# Substitutions in a nanobody against a Vibrionaceae ImmA/IrrE family metallo-endopeptidase

The target was an ImmA/IrrE family metallo-endopeptidase from Vibrionaceae.

Target sequence: MNSKQLSDFQIVASYMSGSVPINLNGLCKDLGIELCVKPLNSEISGELERKPDGSFRINVNELHHVNRRNFTVGHEIGHFILHRDLIGDGVDDTKMYRSENVGKYFNQNIKPIHEREANSFAASMLMPRDTLKNYHTITQDLSELASKFQVSKAAMQYRLEDLGLPFNL

Starting nanobody (VHH), numbered sequentially rather than by an antibody scheme: QLQLVESGGGLVQAGGSMRLSCAASGTISGYIMGWHRQAPGKQRELVAKIGTDLTLYDDSVKGRFTISRDNTKNTVYLQMNSLKVEDTAVYYCAATLPKRPDEVYWGQGTQVTVSS

Modelled complex:
């Protein structure tokens, strides 16, 4: 683990200790990640890629609802923090993206465990435990909580179930 | 000023387990807590960090070590399983605030010796 990875973990933690929704544009800027919202194939939610100069870019599919885009950004930040060493600088492995059962575009170093780790990272980052528990004392309505954190109801439900917190539909 | 005191180190055979504790003099809520280690003649290196619910591990310990925290006791733990001789080091507890990364509080360290 190098000093850059340690610094990036600290940057993420500082955003998580602040207000929600998480300021993803500011976070990407502080991590040195270019964040681009653009049309992608409908099967692709987003991707993390190494640029020729060695810096990173997240592309997120503008055709998706903003709350889905937010989780996708969190997912790619998870890969940046946890799996950056798996992204090479060759043609076939300069990208990391969520696959829809298509064989092309796979970074063959990325395994299902890495996708699970990135999803868990995104959920924790976007819906910090202590902040969510505090809002949960005010409302247990799933739609209200999802709206406050700017995530989908599905993502919020996943997080609440993971934390053992009841909710109303 | 937060003070940190490590405990639980000692001698253990390879393949064994050990649990380190770090007691803080005040609340650790809001702090990023971590364990670092320094082997003889080597640089101090990160072992693990824990924020409120995110964890980060060095690749050399991933799957074998688990960092955890109990904010009600102001204590952070490092469970070390499947210990190897190369894990031999002085282990240091560290604390920092997310928005003040340059201000790191360190413990005095506890020796862990893994014999073959």
């Amino acid at each position: 683990m190098n000093s850059k990875q340690l610094s990036d973990f600290q940057i993420v933690a500082s955003y998580m200790s602040g207000s929600v929704p998480i300021n993803l544009n500011g976070l990407c800027k502080d991590l040195g990640i270019e964040l681009c919202v653009k049309p992608l194939n409908s099967e692709i939610s987003g991707e993390l890629e190494r640029k020729p100069d060695g810096s990173f870019r997240i592309n997120v599919n503008e055709l998706h609802h903003v709350n889905r885009r937010n989780f996708t950004v969190g997912h790619e930040i998870g890969h940046f923090i946890l799996h950056r060493d798996l992204i090479g600088d060759g043609v076939d492995d300069t990208k990391m993206y969520r696959s829809e059962n298509v064989g092309k575009y796979f970074n063959q170093n990325i395994k299902p465990i890495h996708e699970r780790e990135a999803n868990s990272f995104a959920a924790s980052m976007l819906m910090p435990r202590d902040t969510l528990k505090n809002y949960h004392t005010i409302t247990q309505d799933l739609s209200e909580l999802a709206s406050k954190f700017q995530v989908s109801k599905a993502a919020m439900q996943y997080r609440l179930e993971d934390l053992g917190l009841p909710f109303n539909l | 000023q937060l003070q940190l005191v490590e405990s639980g180190g000692g001698l253990v055979q390879a393949g064994g387990s050990m649990r380190l504790s770090c007691a803080a003099s005040g609340t650790i809520s809001g702090y990023i807590m971590g364990w670092h280690r320094q082997a003889p003649g080597k640089q101090r290196e990160l072992v693990a960090k824990i924020g409120t619910d995110l964890t980060l591990y060095d690749d050399s310990v991933k799957g074998r070590f688990t960092i955890s925290r109990d904010n009600t006791k102001n204590t952070v733990y490092l469970q070390m399983n499947s210990l190897k001789v190369e894990d031999t080091a002085v282990y240091y507890c560290a604390a920092t605030l997310p928005k003040r990364p340059d201000e790191v509080y360190w413990g005095q360290g506890t020796q862990v010796t893994v014999s073959s």

All structures and effects on binding were computed by structure prediction, and none was measured.

## Trial 1: D53W

Replacing D53 in the binder's CDR2 with tryptophan weakened predicted binding relative to the starting design. The substitution exchanged a small acidic side chain for a bulky aromatic one. Neither design could be placed reliably on the target, so contacts could not explain the difference, and the starting design remained the running best.

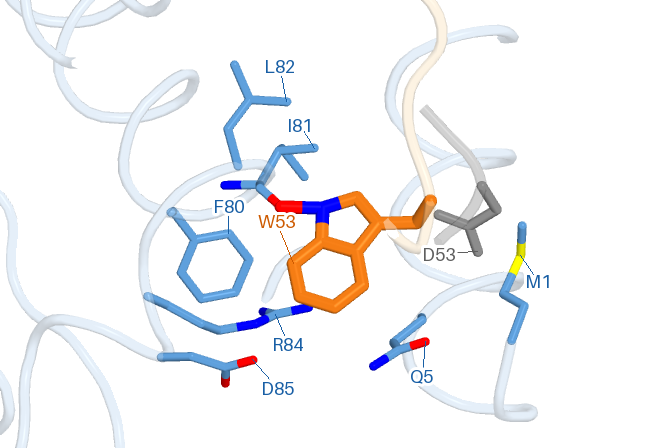
D53W, with the old binder overlaid on the new pose, showing the old side chain in gray, the new in orange and target residues, including Q5, I81, L82 and D85, in blue. The close-ups each come from a single predicted structure, whose polar contacts are dashed; the text follows the consensus of the predictions, so the two can differ.

## Trial 2: I32Q

The CDR1 substitution I32Q came out behind in the prediction and was discarded. A polar amide took the place of a branched hydrocarbon, but with the binding mode uncertain before and after, no particular interaction could be blamed.

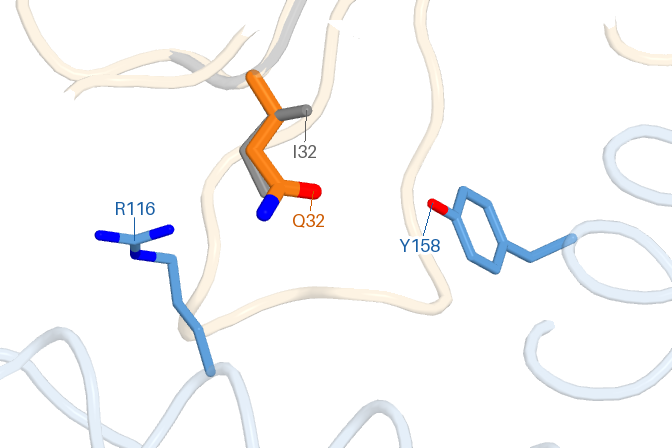
I32Q with target residues R116 and Y158, the old binder overlaid on the new pose.

## Trial 3: I32S

Serine in place of I32 left predicted binding essentially unchanged. The small hydroxyl side chain did not settle the nanobody into a credible orientation, and isoleucine was retained.

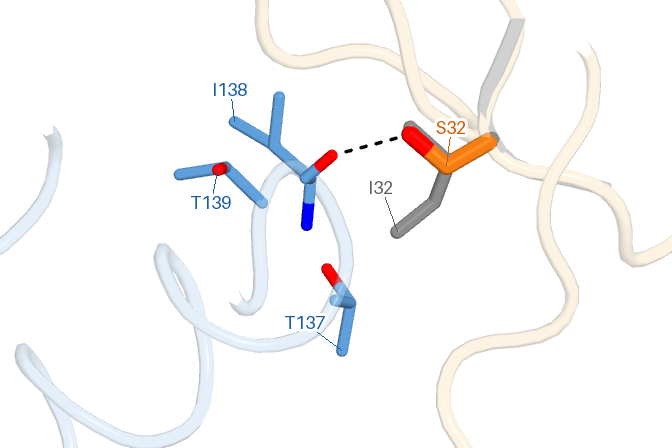
I32S with target residues T137, I138 and T139, the old binder overlaid on the new pose.

## Trial 4: D58W

D58W, in CDR2, was computed to be unfavorable and was not kept. It removed a negative charge and added a large ring system, but the modelled complex was too uncertain to show what either side chain faced.

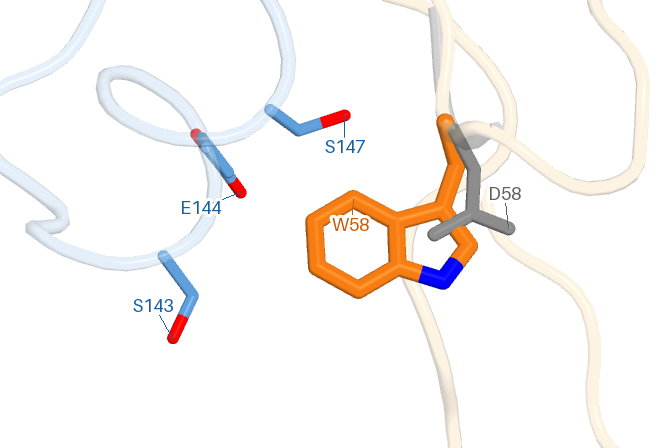
D58W with target residues S143, E144 and S147, the old binder overlaid on the new pose.

## Trial 5: L56M

With L56 of CDR2 changed to methionine, the design was inferior by the score to the running best. The side chain stayed hydrophobic while becoming longer and more flexible. Without a dependable pose, the cause of the decline was unresolved.

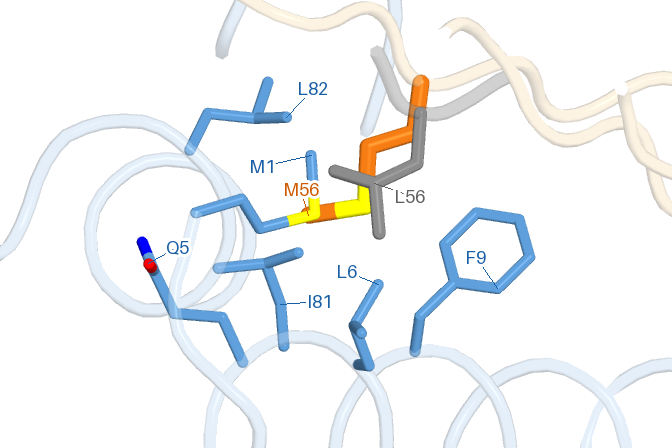
L56M with target residues including Q5, L6, F9, I81 and L82.

## Trial 6: I32R

Predicted binding was weaker with arginine at binder position 32. The long, positively charged side chain yielded no trustworthy complex to interpret, and the starting design was still the running best.

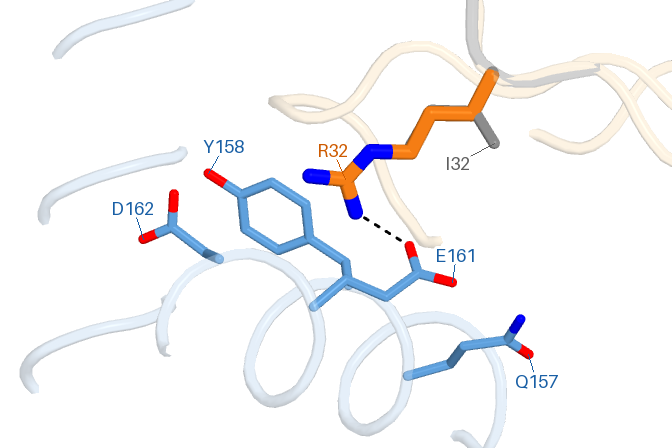
I32R with target residues Q157, Y158, E161 and D162, the old binder overlaid on the new pose.

## Trial 7: T52S

T52S, in CDR2, came out ahead in the prediction and became the running best. The nanobody now adopted a confident pose, in which S52 only grazed the target's M16 and R129. Such marginal contact hardly explained the gain. Serine keeps threonine's hydroxyl but lacks its methyl group, so the loop may have fitted the target more easily, although the uncertain earlier pose prevented a direct comparison.

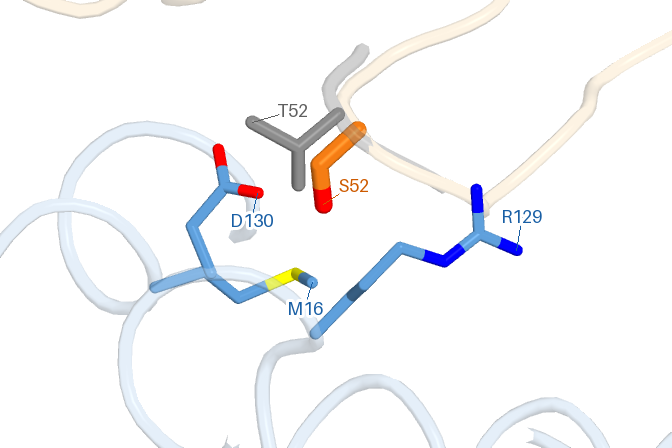
T52S with target residues M16, R129 and D130.

## Trial 8: T96V

Changing T96 in CDR3 to valine was computed to be unfavorable. The threonine had made only glancing contact with the target's Q10, yet the variant could no longer be positioned with confidence. Because valine has nearly the same shape but no hydroxyl, the result suggested that a polar group was useful here, either beside Q10 or within the binder's own loop. Threonine was kept.

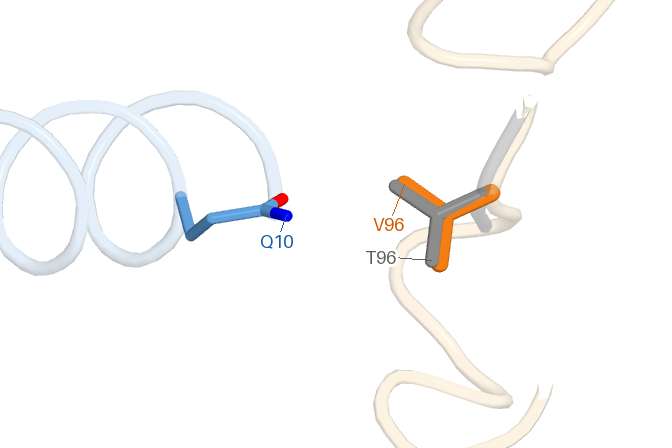
T96V with target residue Q10, the variant overlaid on the earlier design's pose.

## Trial 9: T96N

The T96N variant was about level with the running best in the prediction. N96 formed a hydrogen bond to the target's Q10, and the binder's L56 gained packing against the target's Q5. The outcome fitted a tolerance for polar residues at position 96, but the added contacts brought no net advantage, and the substitution was not carried forward.

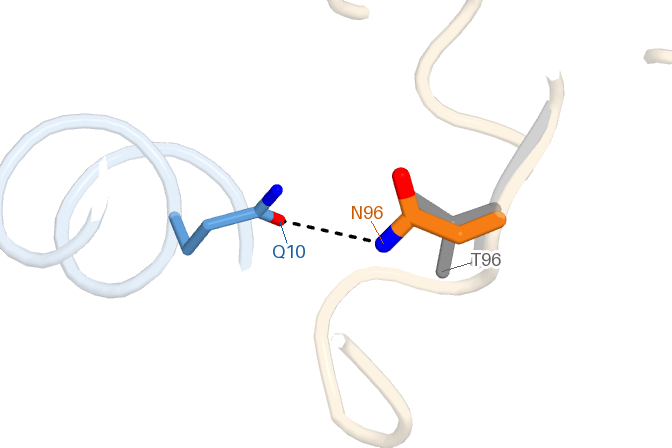
T96N with target residue Q10.

## Trial 10: K49Y

Predicted binding became much stronger when K49 in CDR2 was replaced by tyrosine. The lysine had lain against L6 and F9 in the target's helical N-terminal segment, whereas the tyrosine in this model rested on L6 alone. The gain therefore probably reflected the character of the contact: an aromatic ring suits a nonpolar patch, while a charged amine is costly to withdraw from water. K49Y joined T52S in the running best.

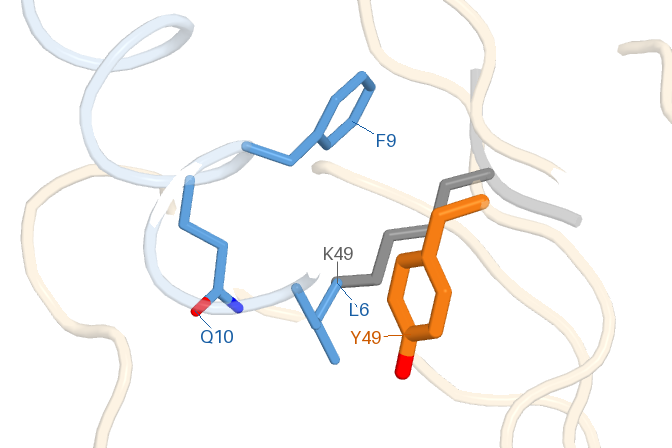
K49Y with target residues L6, F9 and Q10.

## Trial 11: I32Y

I32Y fell far behind the running best in the prediction and was rejected. The binder's I32 had packed against the target's F9, Q10 and A13. Tyrosine retained F9 and A13 but lost Q10, and P98 in CDR3 lost its contact with the target's S14. The larger ring plausibly did not fit the space and held neighboring parts of the binder away from the helix.

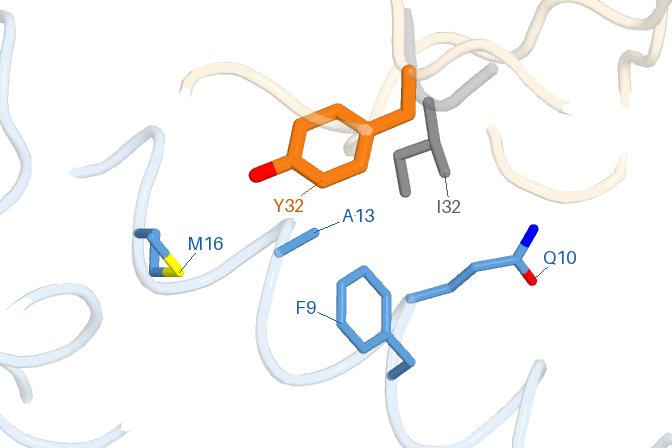
I32Y with target residues F9, Q10, A13 and M16.

## Trial 12: L54F

Phenylalanine in place of L54 in CDR2 was computed to be strongly unfavorable. The leucine had nestled among the target's F9, M16 and F121, and phenylalanine kept these partners while also reaching the target's V12. The contacts alone thus did not explain the loss. One possibility was that a rigid, flat ring fitted this hydrophobic site less well than the smaller, branched leucine, which was retained.

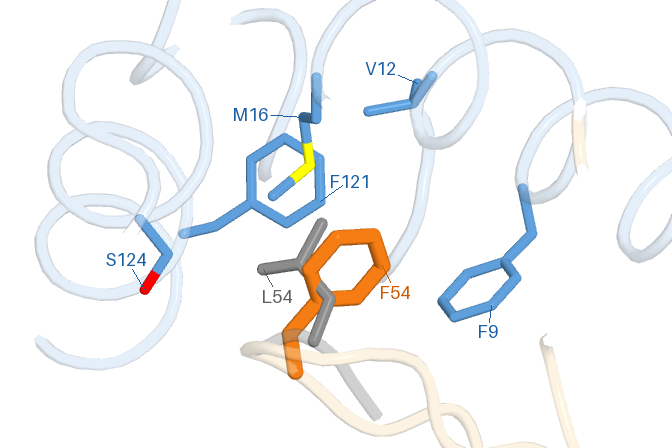
L54F with target residues F9, V12, M16, F121 and S124.

## Trial 13: D58S

D58S made no appreciable difference to predicted binding. The binder's D58 had packed against the target's M1 and hydrogen-bonded to its backbone, and serine preserved only the packing. That bond apparently contributed little, as is plausible at a chain terminus, which is often mobile and exposed to water. The running best was unchanged.

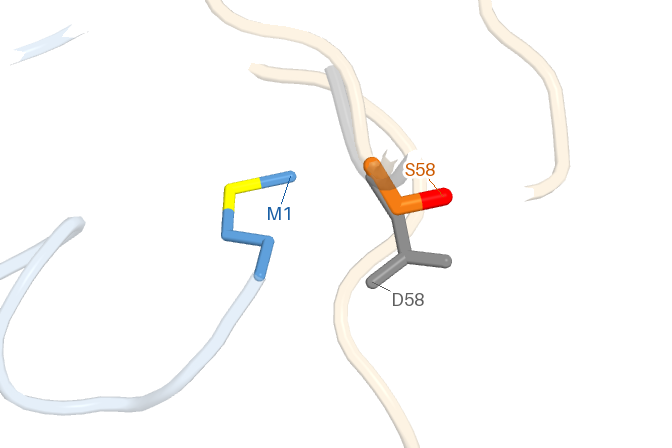
D58S with target residue M1.

## Trial 14: G51Y

The CDR2 substitution G51Y was superior by the score and was carried forward. Glycine, having no side chain, had scarcely reached the target's F9, whereas tyrosine lay across F9, A13 and M16 on successive helical turns. Elsewhere, the binder's P98 gained contact with the target's S17, and the binder's D53 lost a hydrogen bond to the backbone of the target's R129. The ring probably filled vacant space over a nonpolar surface, which appeared to outweigh the lost bond.

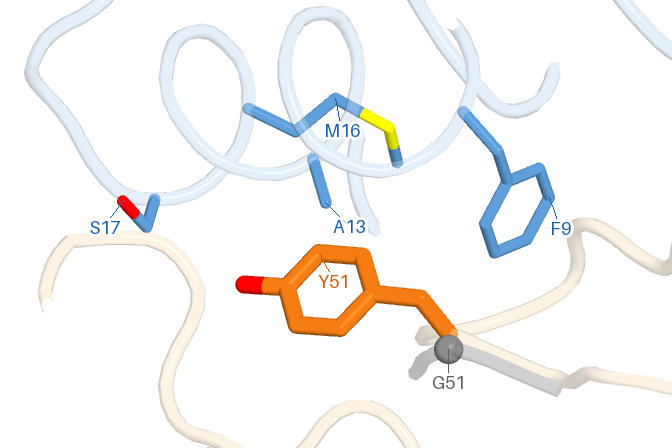
G51Y with target residues F9, A13, M16 and S17.

## Trial 15: T96N

Made in the running best that now carried Y49 and Y51, T96N was computed to be neutral. As before, asparagine turned a faint contact with the target's Q10 into a hydrogen bond. Such a bond may merely replace those that both amides would otherwise make with water. Threonine stayed in the design.

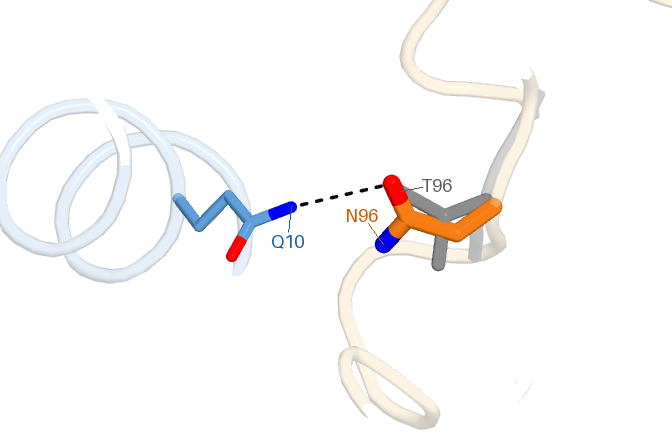
T96N with target residue Q10.

## Trial 16: L56D

Aspartate at binder position 56 made predicted binding far weaker and was not adopted. L56 had packed against the target's Q5 and F9, but the variant took up a different pose, in which D56 only brushed the target's S3. Losing the hydrophobic contact and bringing a carboxylate toward F9 probably destabilized the previous arrangement.

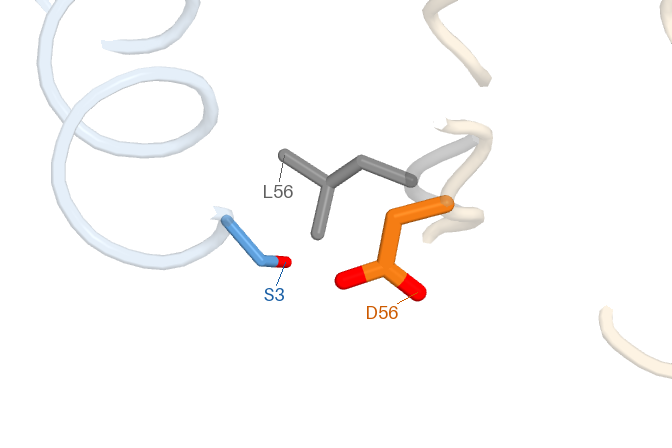
L56D with target residue S3, the old binder overlaid on the new pose.

## The design carrying K49Y, G51Y and T52S

The overall best design, from trial 14, combined K49Y, G51Y and T52S, all in CDR2. Its predicted binding was far stronger than that of the starting nanobody, and its interface was modelled with confidence.

Final sequence: QLQLVESGGGLVQAGGSMRLSCAASGTISGYIMGWHRQAPGKQRELVAYIYSDLTLYDDSVKGRFTISRDNTKNTVYLQMNSLKVEDTAVYYCAATLPKRPDEVYWGQGTQVTVSS

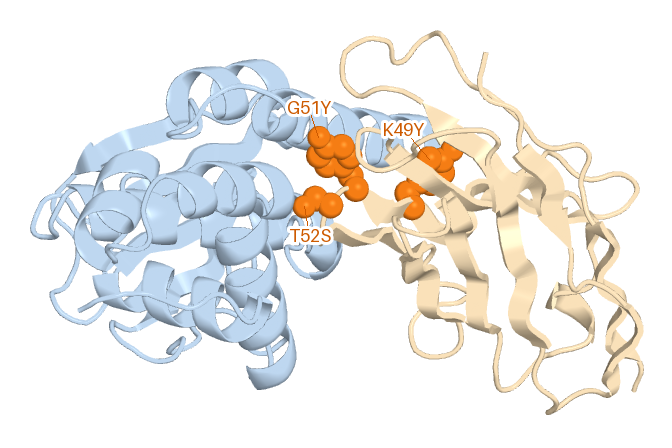
The whole final complex, with the target in pale blue, the binder in pale orange and the side chains changed by K49Y, G51Y and T52S as orange spheres.

The predictions favored a binder that covered the nonpolar face of the target's N-terminal helix, centered on F9. In the final model, the binder's I32, Y49, Y51, L54 and L56 all converged on that residue. Framework residue L46 joined Y49 against the target's L6, the binder's L54 extended to the target's M16, F121 and S124, and P98 of CDR3 covered the target's A13, S14 and S17. The binder's D53 formed salt bridges with the target's R129 and R159, suggesting that an acidic side chain suited that position. The binder's D59 lay near the like-charged D85 of the target, a possible liability that no trial tested.

Among the side chains tried, the predictions favored tyrosine at binder positions 49 and 51, serine at 52, and medium-sized aliphatic residues at 32, 54 and 56. Position 96 accepted polar threonine or asparagine but not valine, and position 58 tolerated serine, with hydrogen bonds at either making little difference. The changes to avoid were aromatic enlargement of the already packed I32 and L54, and charge at positions 49 and 56, beside the target's hydrophobic patch.